The starting design was a 73-residue minibinder, modelled against the cobalamin biosynthesis protein CbiX from Sphaerotilaceae, with its third helix lying along the target and its first two helices adding contacts from the sides. All the structures and binding outcomes here came from calculation, and none was measured.

The target sequence: MSRALILLAHGARNPAWAAPFEAVVERIRAVQPALTVRLAFLELMPPDLTTVLHELAEAGTTDIEVMPMFLGGAGHVLRDVPPILEAVQAERDLRIHMHPALGQWAGMVEAMAAVCLSVLQGPRP

The starting binder: PSYDEAAEWAFRPVRSDEDRRAIESLIRFLQRKLRELFRQLANAGDENRERIEQKILWVFLQILILQQKLAEN

Here is the predicted structure of the unmutated complex.
């Protein structure tokens, strides 16, 4: 079994938008260097999700985990993802698992709470 | 301070006390922006909510990354 992780972000016109997502990728690689990790974007920035899925399939990947880098799981943007997966799976022998959005995980909720508490030390509006 | 400046520090090495102070200033800037974004979210109509949430996530991640850089030095 050859498994890969895709972090899926929205994308933005400013290239600097990628920076925190790239830092997360680098941290994951540091912890699990044997794991294939890719960053993909839904819009505005390369690479898009379709491109990454085909590249992984061509490299021999069989199992793909997708982590949506979003606060919520019910956004209209995530409605565009299942057709993309279905179209690629029609051409490639891939098992793809779509996880809940990053913001829904307990560890991320704890991290966000810590950041919110840290805001109390800054200047008030 | 600016969002672009904060993003640049994700990949720059910390070499001095001056660098650490710059990062601390950027964290405070991002914390102010986070407060502003939460106010925007509270007042947002449905069509703006997702865009604001994406920026909130970006700011959260950037603060966490910068805080980690300070802890490593």

Along the binder's third helix, Leu57 rested on the target's Met69, Phe70 and Leu71, and Phe60 on the target's Met112, Val115 and Cys116. The binder's Trp58, Leu61 and Ile65 faced a helical stretch of the target from Trp17 to Ala23. At either end were polar links, from the binder's Glu50 and Glu72 to the target's His76 and Arg27. The first helix contributed Asp4 and Phe11, and the second Gln31, Arg35 and Phe38. Each step made one substitution in the parent sequence, meaning the best binder so far.

The first step, Leu57Phe, left the prediction essentially unchanged. Like leucine, phenylalanine lay against the target's Met69, Phe70 and Leu71, and it also reached Leu102, while the binder's Trp58 picked up the target's Phe21. The site apparently had room for a larger hydrophobic group without rewarding it, and leucine stayed.

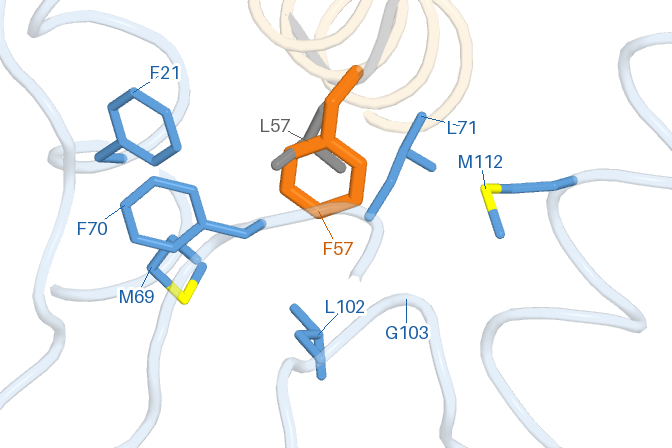
Leu57Phe, with the old side chain in gray, the new one in orange, and target residues including Met69, Phe70, Leu71 and Leu102 in blue. Throughout, dashed lines are the polar contacts of just the one model drawn; only those that persist from model to model count as bonds in the text.

Ile63Arg, further along the third helix, was strongly disfavored by the calculation. Arginine kept isoleucine's contact with the target's Val115 and formed a hydrogen bond to Ser118. However, the binder's Gln31 lost its own bond to that serine, Leu57 lost the target's Leu71, and Phe60 traded the target's Cys116 for Met108 and Ala111. Accommodating a long, charged side chain seemed to unsettle the surrounding interface.

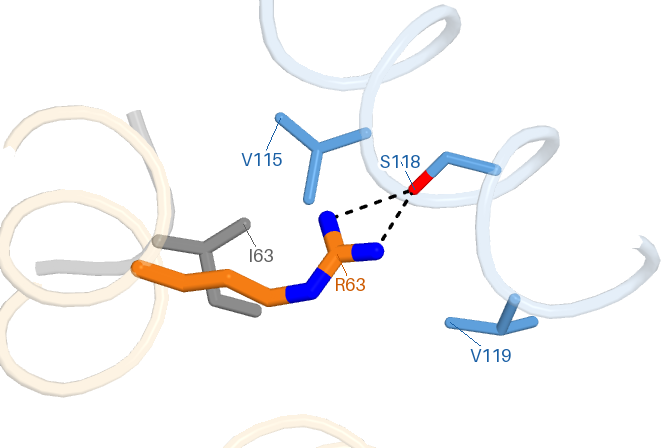
Ile63Arg beside the target's Val115, Ser118 and Val119.

Arg39Lys, on the second helix, made no real difference to the calculation. Neither side chain held a lasting contact with the target, and the positive charge was conserved, so there was probably little to gain or lose. The parent sequence stood.

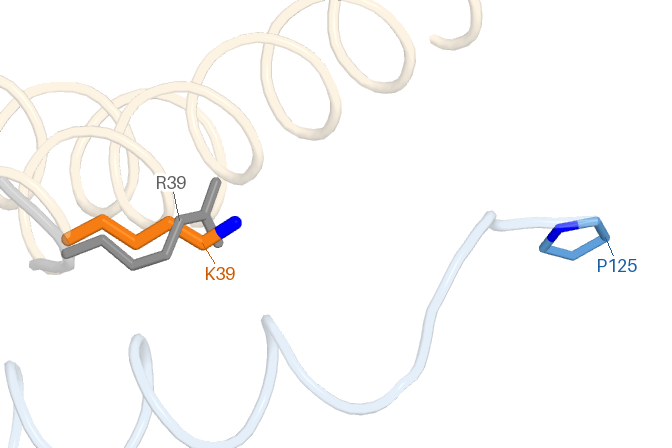
Arg39Lys, shown with the target's Pro125.

Gln68Glu also came out neutral. Near the end of the third helix, glutamine had only grazed the target's Arg27, whereas glutamate formed a salt bridge with it. Charged groups give up favorable interactions with water when they pair, which may be why the bridge brought no predicted benefit. It was not kept.

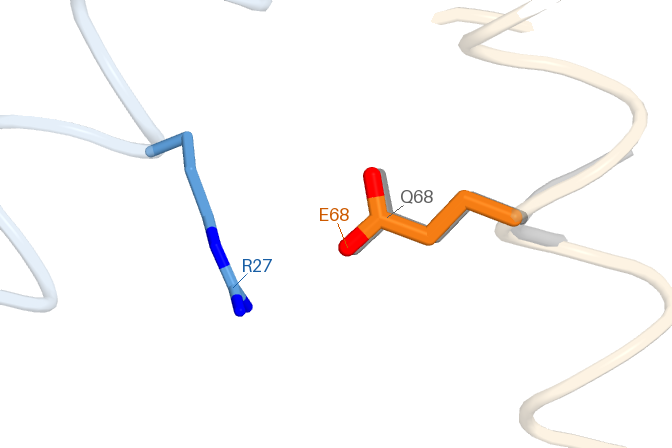
Gln68Glu and the target's Arg27.

Gln54Ser was expected to hurt. Glutamine had reached from the third helix to lie against the target's Phe70, but the shorter serine managed only a glancing contact with His10. A new contact between the binder's Ala7 and the target's Ala16 did not appear to compensate, suggesting that position 54 needed the length to reach the target's loops.

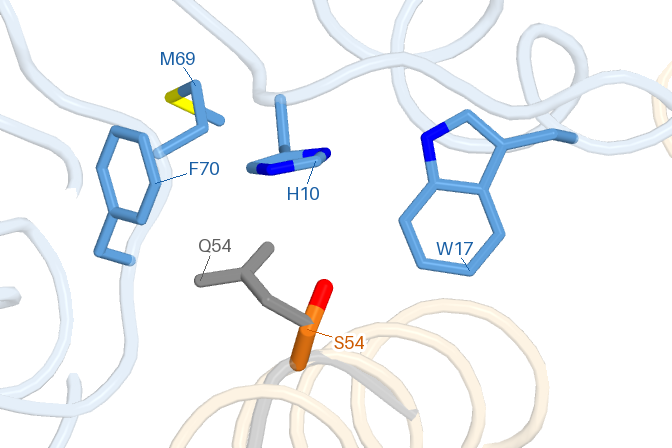
Gln54Ser among the target's His10, Trp17, Met69 and Phe70.

The next step, Gln62Tyr, was heavily disfavored. On the third helix, glutamine had just brushed the target's Pro20. Tyrosine settled against that proline, while the binder's Phe11 lost contact with the target's Ala19. The ring may have crowded the place where the first helix approached the target, costing more than its own contact was worth.

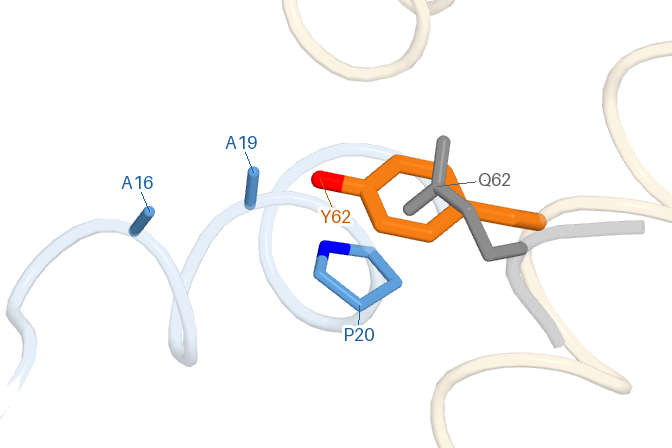
Gln62Tyr near the target's Ala16, Ala19 and Pro20.

Ile65Gly was disfavored by the calculation. Isoleucine had covered the target's Pro20 and Ala23, and glycine held on to neither, although the binder's Gln62 now leaned on the proline. The lost hydrophobic contact was a likely cause, and glycine's flexibility may also have weakened the helix.

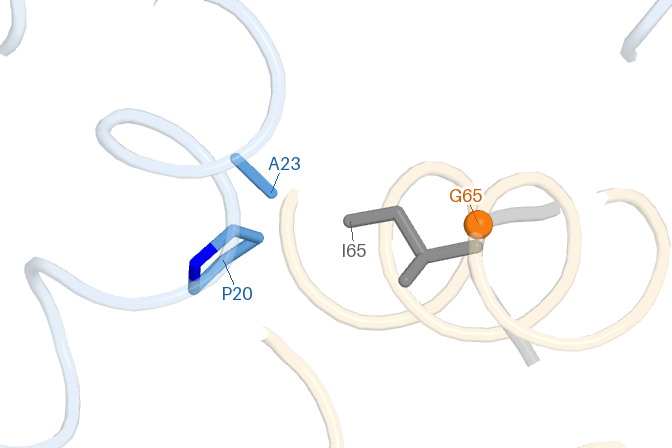
Ile65Gly opposite the target's Pro20 and Ala23.

At the same position, Ile65Trp was expected to hurt severely. The calculation could not place this binder reliably on the target, so there were no new contacts to interpret. Tryptophan was plausibly too large for the space isoleucine occupied over the target's Pro20 and Ala23. Together with glycine, it pointed to a preference for a medium-sized side chain.

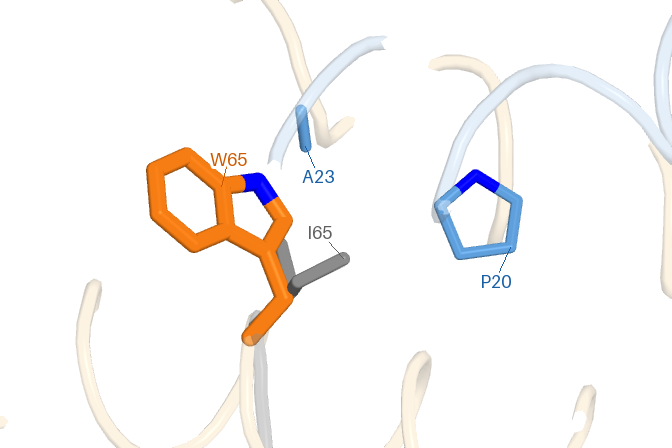
Ile65Trp with the target's Pro20 and Ala23.

With Glu50Tyr, the prediction stayed about level. Early in the third helix, glutamate had touched the target's Gly75 and hydrogen-bonded to His76. Tyrosine bonded to the target's His10 instead and spread over His10, Phe70, His76 and Val77. These loops seemed to accept quite different chemistry, but the broader footprint gave no advantage, and glutamate remained.

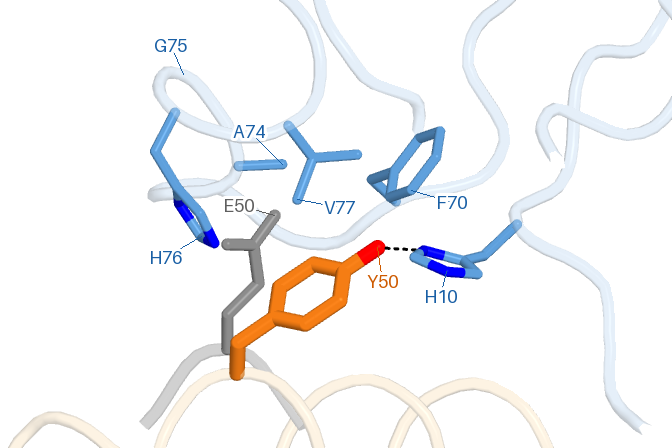
Glu50Tyr amid the target's His10, Phe70, Gly75, His76 and Val77.

On the second helix, Gln31Tyr was disfavored. Glutamine had hydrogen-bonded to the target's Ser118 while resting on Val119. Tyrosine lay across Val115, Ser118 and Val119 without making that bond, which suggested that extra surface contact was a poor replacement for a well-placed polar group.

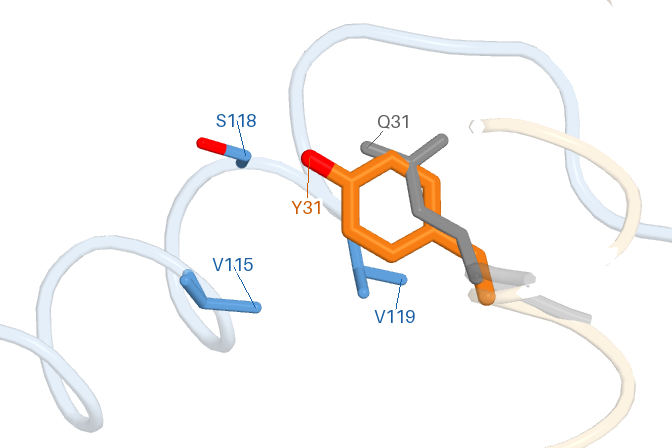
Gln31Tyr facing the target's Val115, Ser118 and Val119.

Leu57Tyr was sharply disfavored by the calculation. Leucine had nestled against the target's Met69, Phe70 and Leu71, but with tyrosine no trustworthy arrangement of the complex emerged. Since phenylalanine had been tolerated, the likely culprit was the added hydroxyl, which would need both room and a hydrogen-bond partner in an oily site.

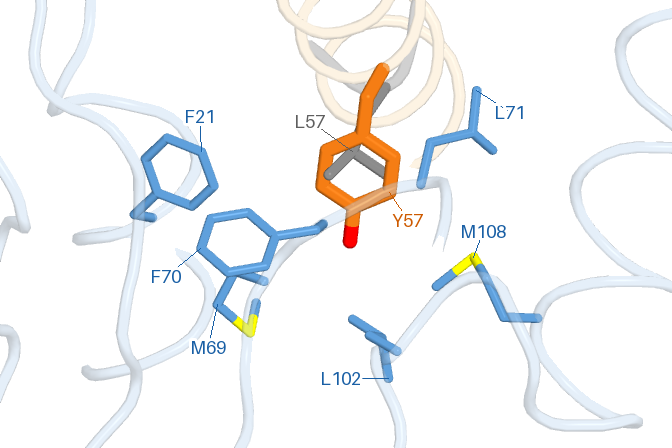
Leu57Tyr surrounded by the target's Phe21, Met69, Phe70, Leu71, Leu102 and Met108.

Gln31Lys was favored by the calculation, and this variant became the parent sequence. Lysine kept both the hydrogen bond to the target's Ser118 and the contact with Val119. Unlike tyrosine, it offered a slender, flexible chain with a donor at the tip. Elsewhere, the binder's Leu64 gained contact with the target's Met108. That may have contributed, but the contacts at position 31 alone did not explain the gain.

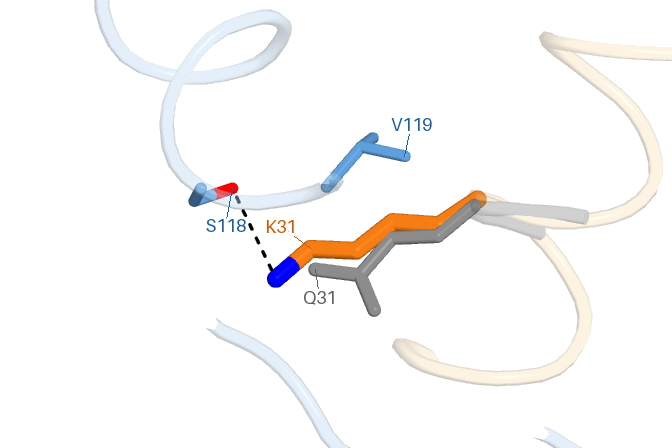
Gln31Lys next to the target's Ser118 and Val119.

In this new parent sequence, Glu72Tyr was expected to hurt. Glutamate, at the far end of the third helix, had formed a salt bridge with the target's Arg27, which tyrosine merely skimmed. Either the loss of negative charge near the arginine or the arrival of a bulky ring with little to rest on could have been responsible.

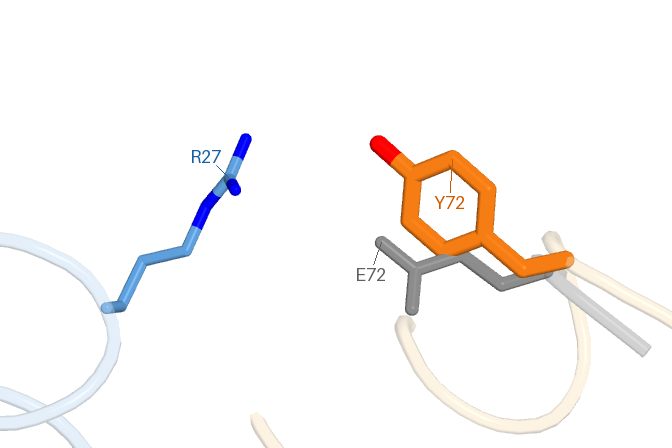
Glu72Tyr alongside the target's Arg27.

The calculation strongly disfavored Phe60Gln. Phenylalanine had sat in the middle of the interface, on the target's Met112, Val115 and Cys116, and without it no dependable binding position was found. A polar amide was presumably a poor substitute for a broad aromatic ring on this hydrophobic patch.

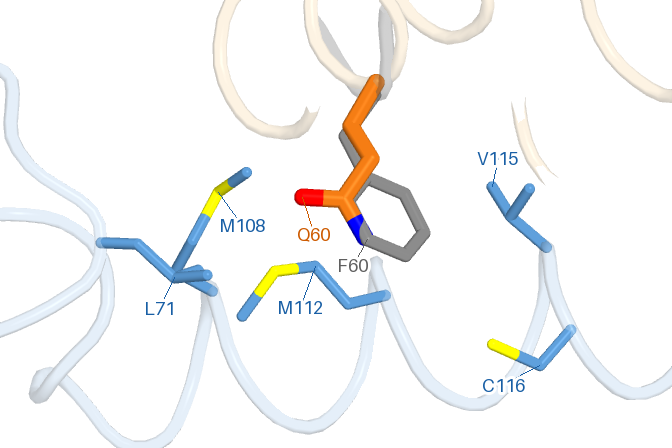
Phe60Gln, laid onto the earlier design's pose, with the target's Leu71, Met108, Met112, Val115 and Cys116.

Trp58His was expected neither to help nor to hurt. Histidine preserved the hydrogen bond to the backbone of the target's Trp17 and the contacts with Trp17 and Pro20, and added Phe21. The binder's Gln62 also met the target's Pro20. A smaller ring able to donate the same bond seemed sufficient, though tryptophan was retained.

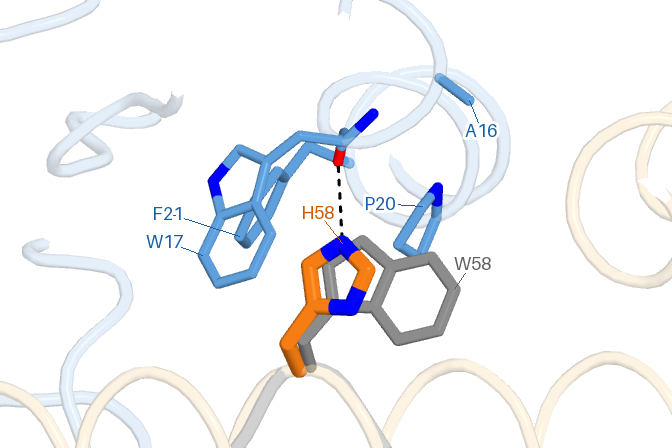
Trp58His against the target's Ala16, Trp17, Pro20 and Phe21.

Glu72Asp left the prediction about where it was and was not adopted. The shorter aspartate lost the salt bridge to the target's Arg27 and made no other steady contact. The bridge itself therefore looked dispensable, and tyrosine's earlier penalty more likely reflected its bulk or lack of charge.

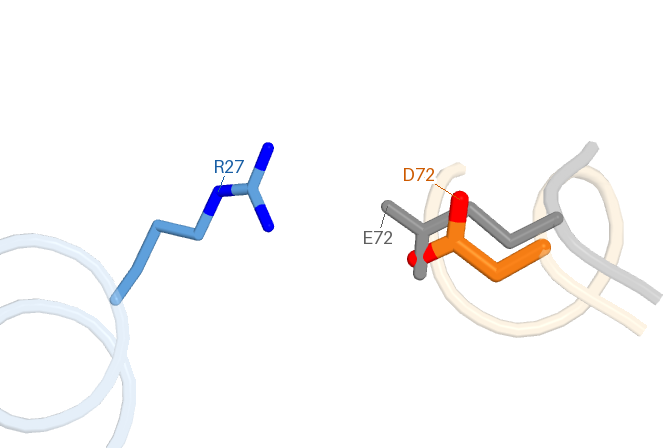
Glu72Asp and the target's Arg27.

On the first helix, Ala7Trp was expected to do considerable harm. Alanine had lightly touched the target's Ala16 and Ala19, and tryptophan pressed on both and on Pro20. These added contacts did not account for the result, although so large a ring may have strained the fit where the two proteins ran close together.

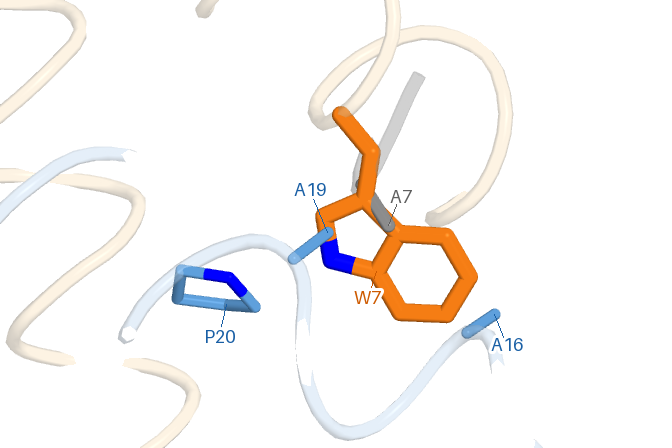
Ala7Trp by the target's Ala16, Ala19 and Pro20.

Arg35Ala had no appreciable effect on the calculation. Arginine had leaned from the second helix onto the target's Val119, and alanine gave up that contact. Meanwhile, the target's Trp17 gained contact with the binder's Tyr3 and lost it with Gln54. Arginine seemed to contribute little, but it stayed in the parent sequence.

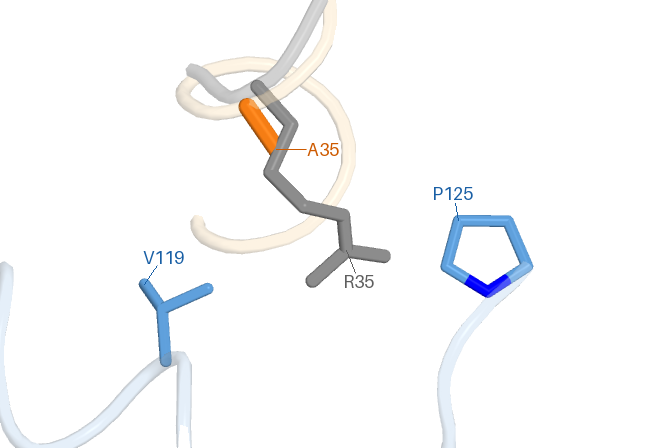
Arg35Ala with the target's Val119 and Pro125.

Ala10Leu was expected to help, and it was carried forward. From the first helix, alanine had scarcely reached the target's Ala19 and Ala23, whereas leucine rested on Ala19 and Pro20. The binder's Gln62 also gained contact with that proline, while Ile65 lost the target's Ala23. A medium-sized hydrophobic side chain probably filled space that alanine had left open.

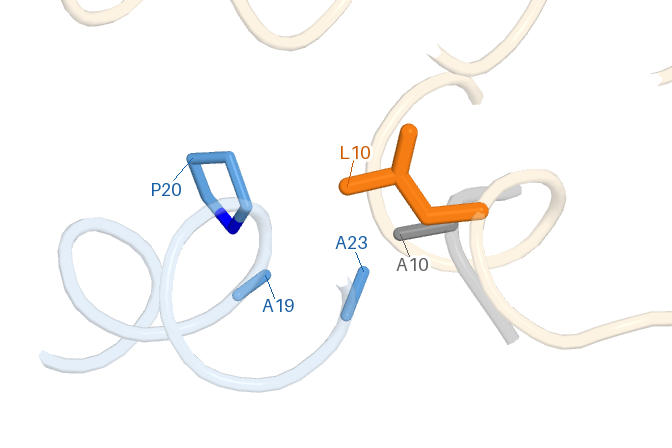
Ala10Leu across from the target's Ala19, Pro20 and Ala23.

The best design overall thus carried Gln31Lys and Ala10Leu. The calculation favored it over the starting design by a large margin, and its interface was predicted with confidence.

The final binder: PSYDEAAEWLFRPVRSDEDRRAIESLIRFLKRKLRELFRQLANAGDENRERIEQKILWVFLQILILQQKLAEN

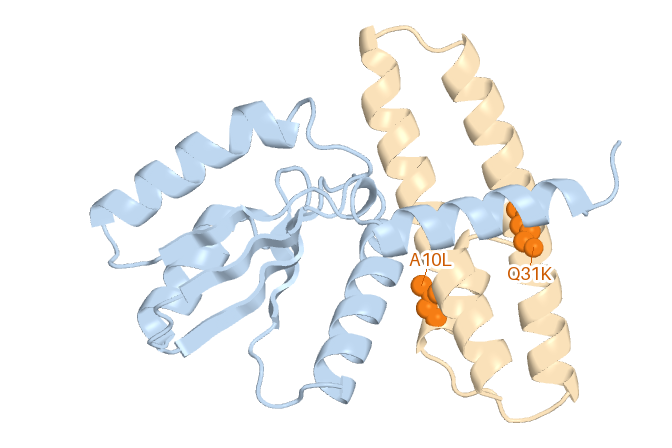
The whole final complex, with the target in pale blue, the binder in pale orange, and the side chains introduced by Ala10Leu and Gln31Lys as orange spheres.

For this target, the predictions favored a binder with a closely fitted hydrophobic face on its third helix: leucine or phenylalanine at 57, phenylalanine at 60, and a medium-sized residue such as isoleucine at 65. Around that face, they were compatible with either tryptophan or histidine donating a hydrogen bond at 58, and preferred glutamine's reach at 54. The gains came from the flanking helices, with leucine at 10 covering the target's Ala19 and Pro20, and lysine at 31 bonding to the target's Ser118. Binder positions 35, 39, 50 and 68 tolerated the substitutions tried, and 72 accepted either acidic residue.

The predictions argued against polar groups at 57 and 60, arginine at 63, shrinking 54 or 65, and large aromatic rings at 7, 31, 62, 65 and 72. Extra contacts alone were a poor guide. What the calculation favored was a side chain that suited the available space and left the central hydrophobic contacts in place.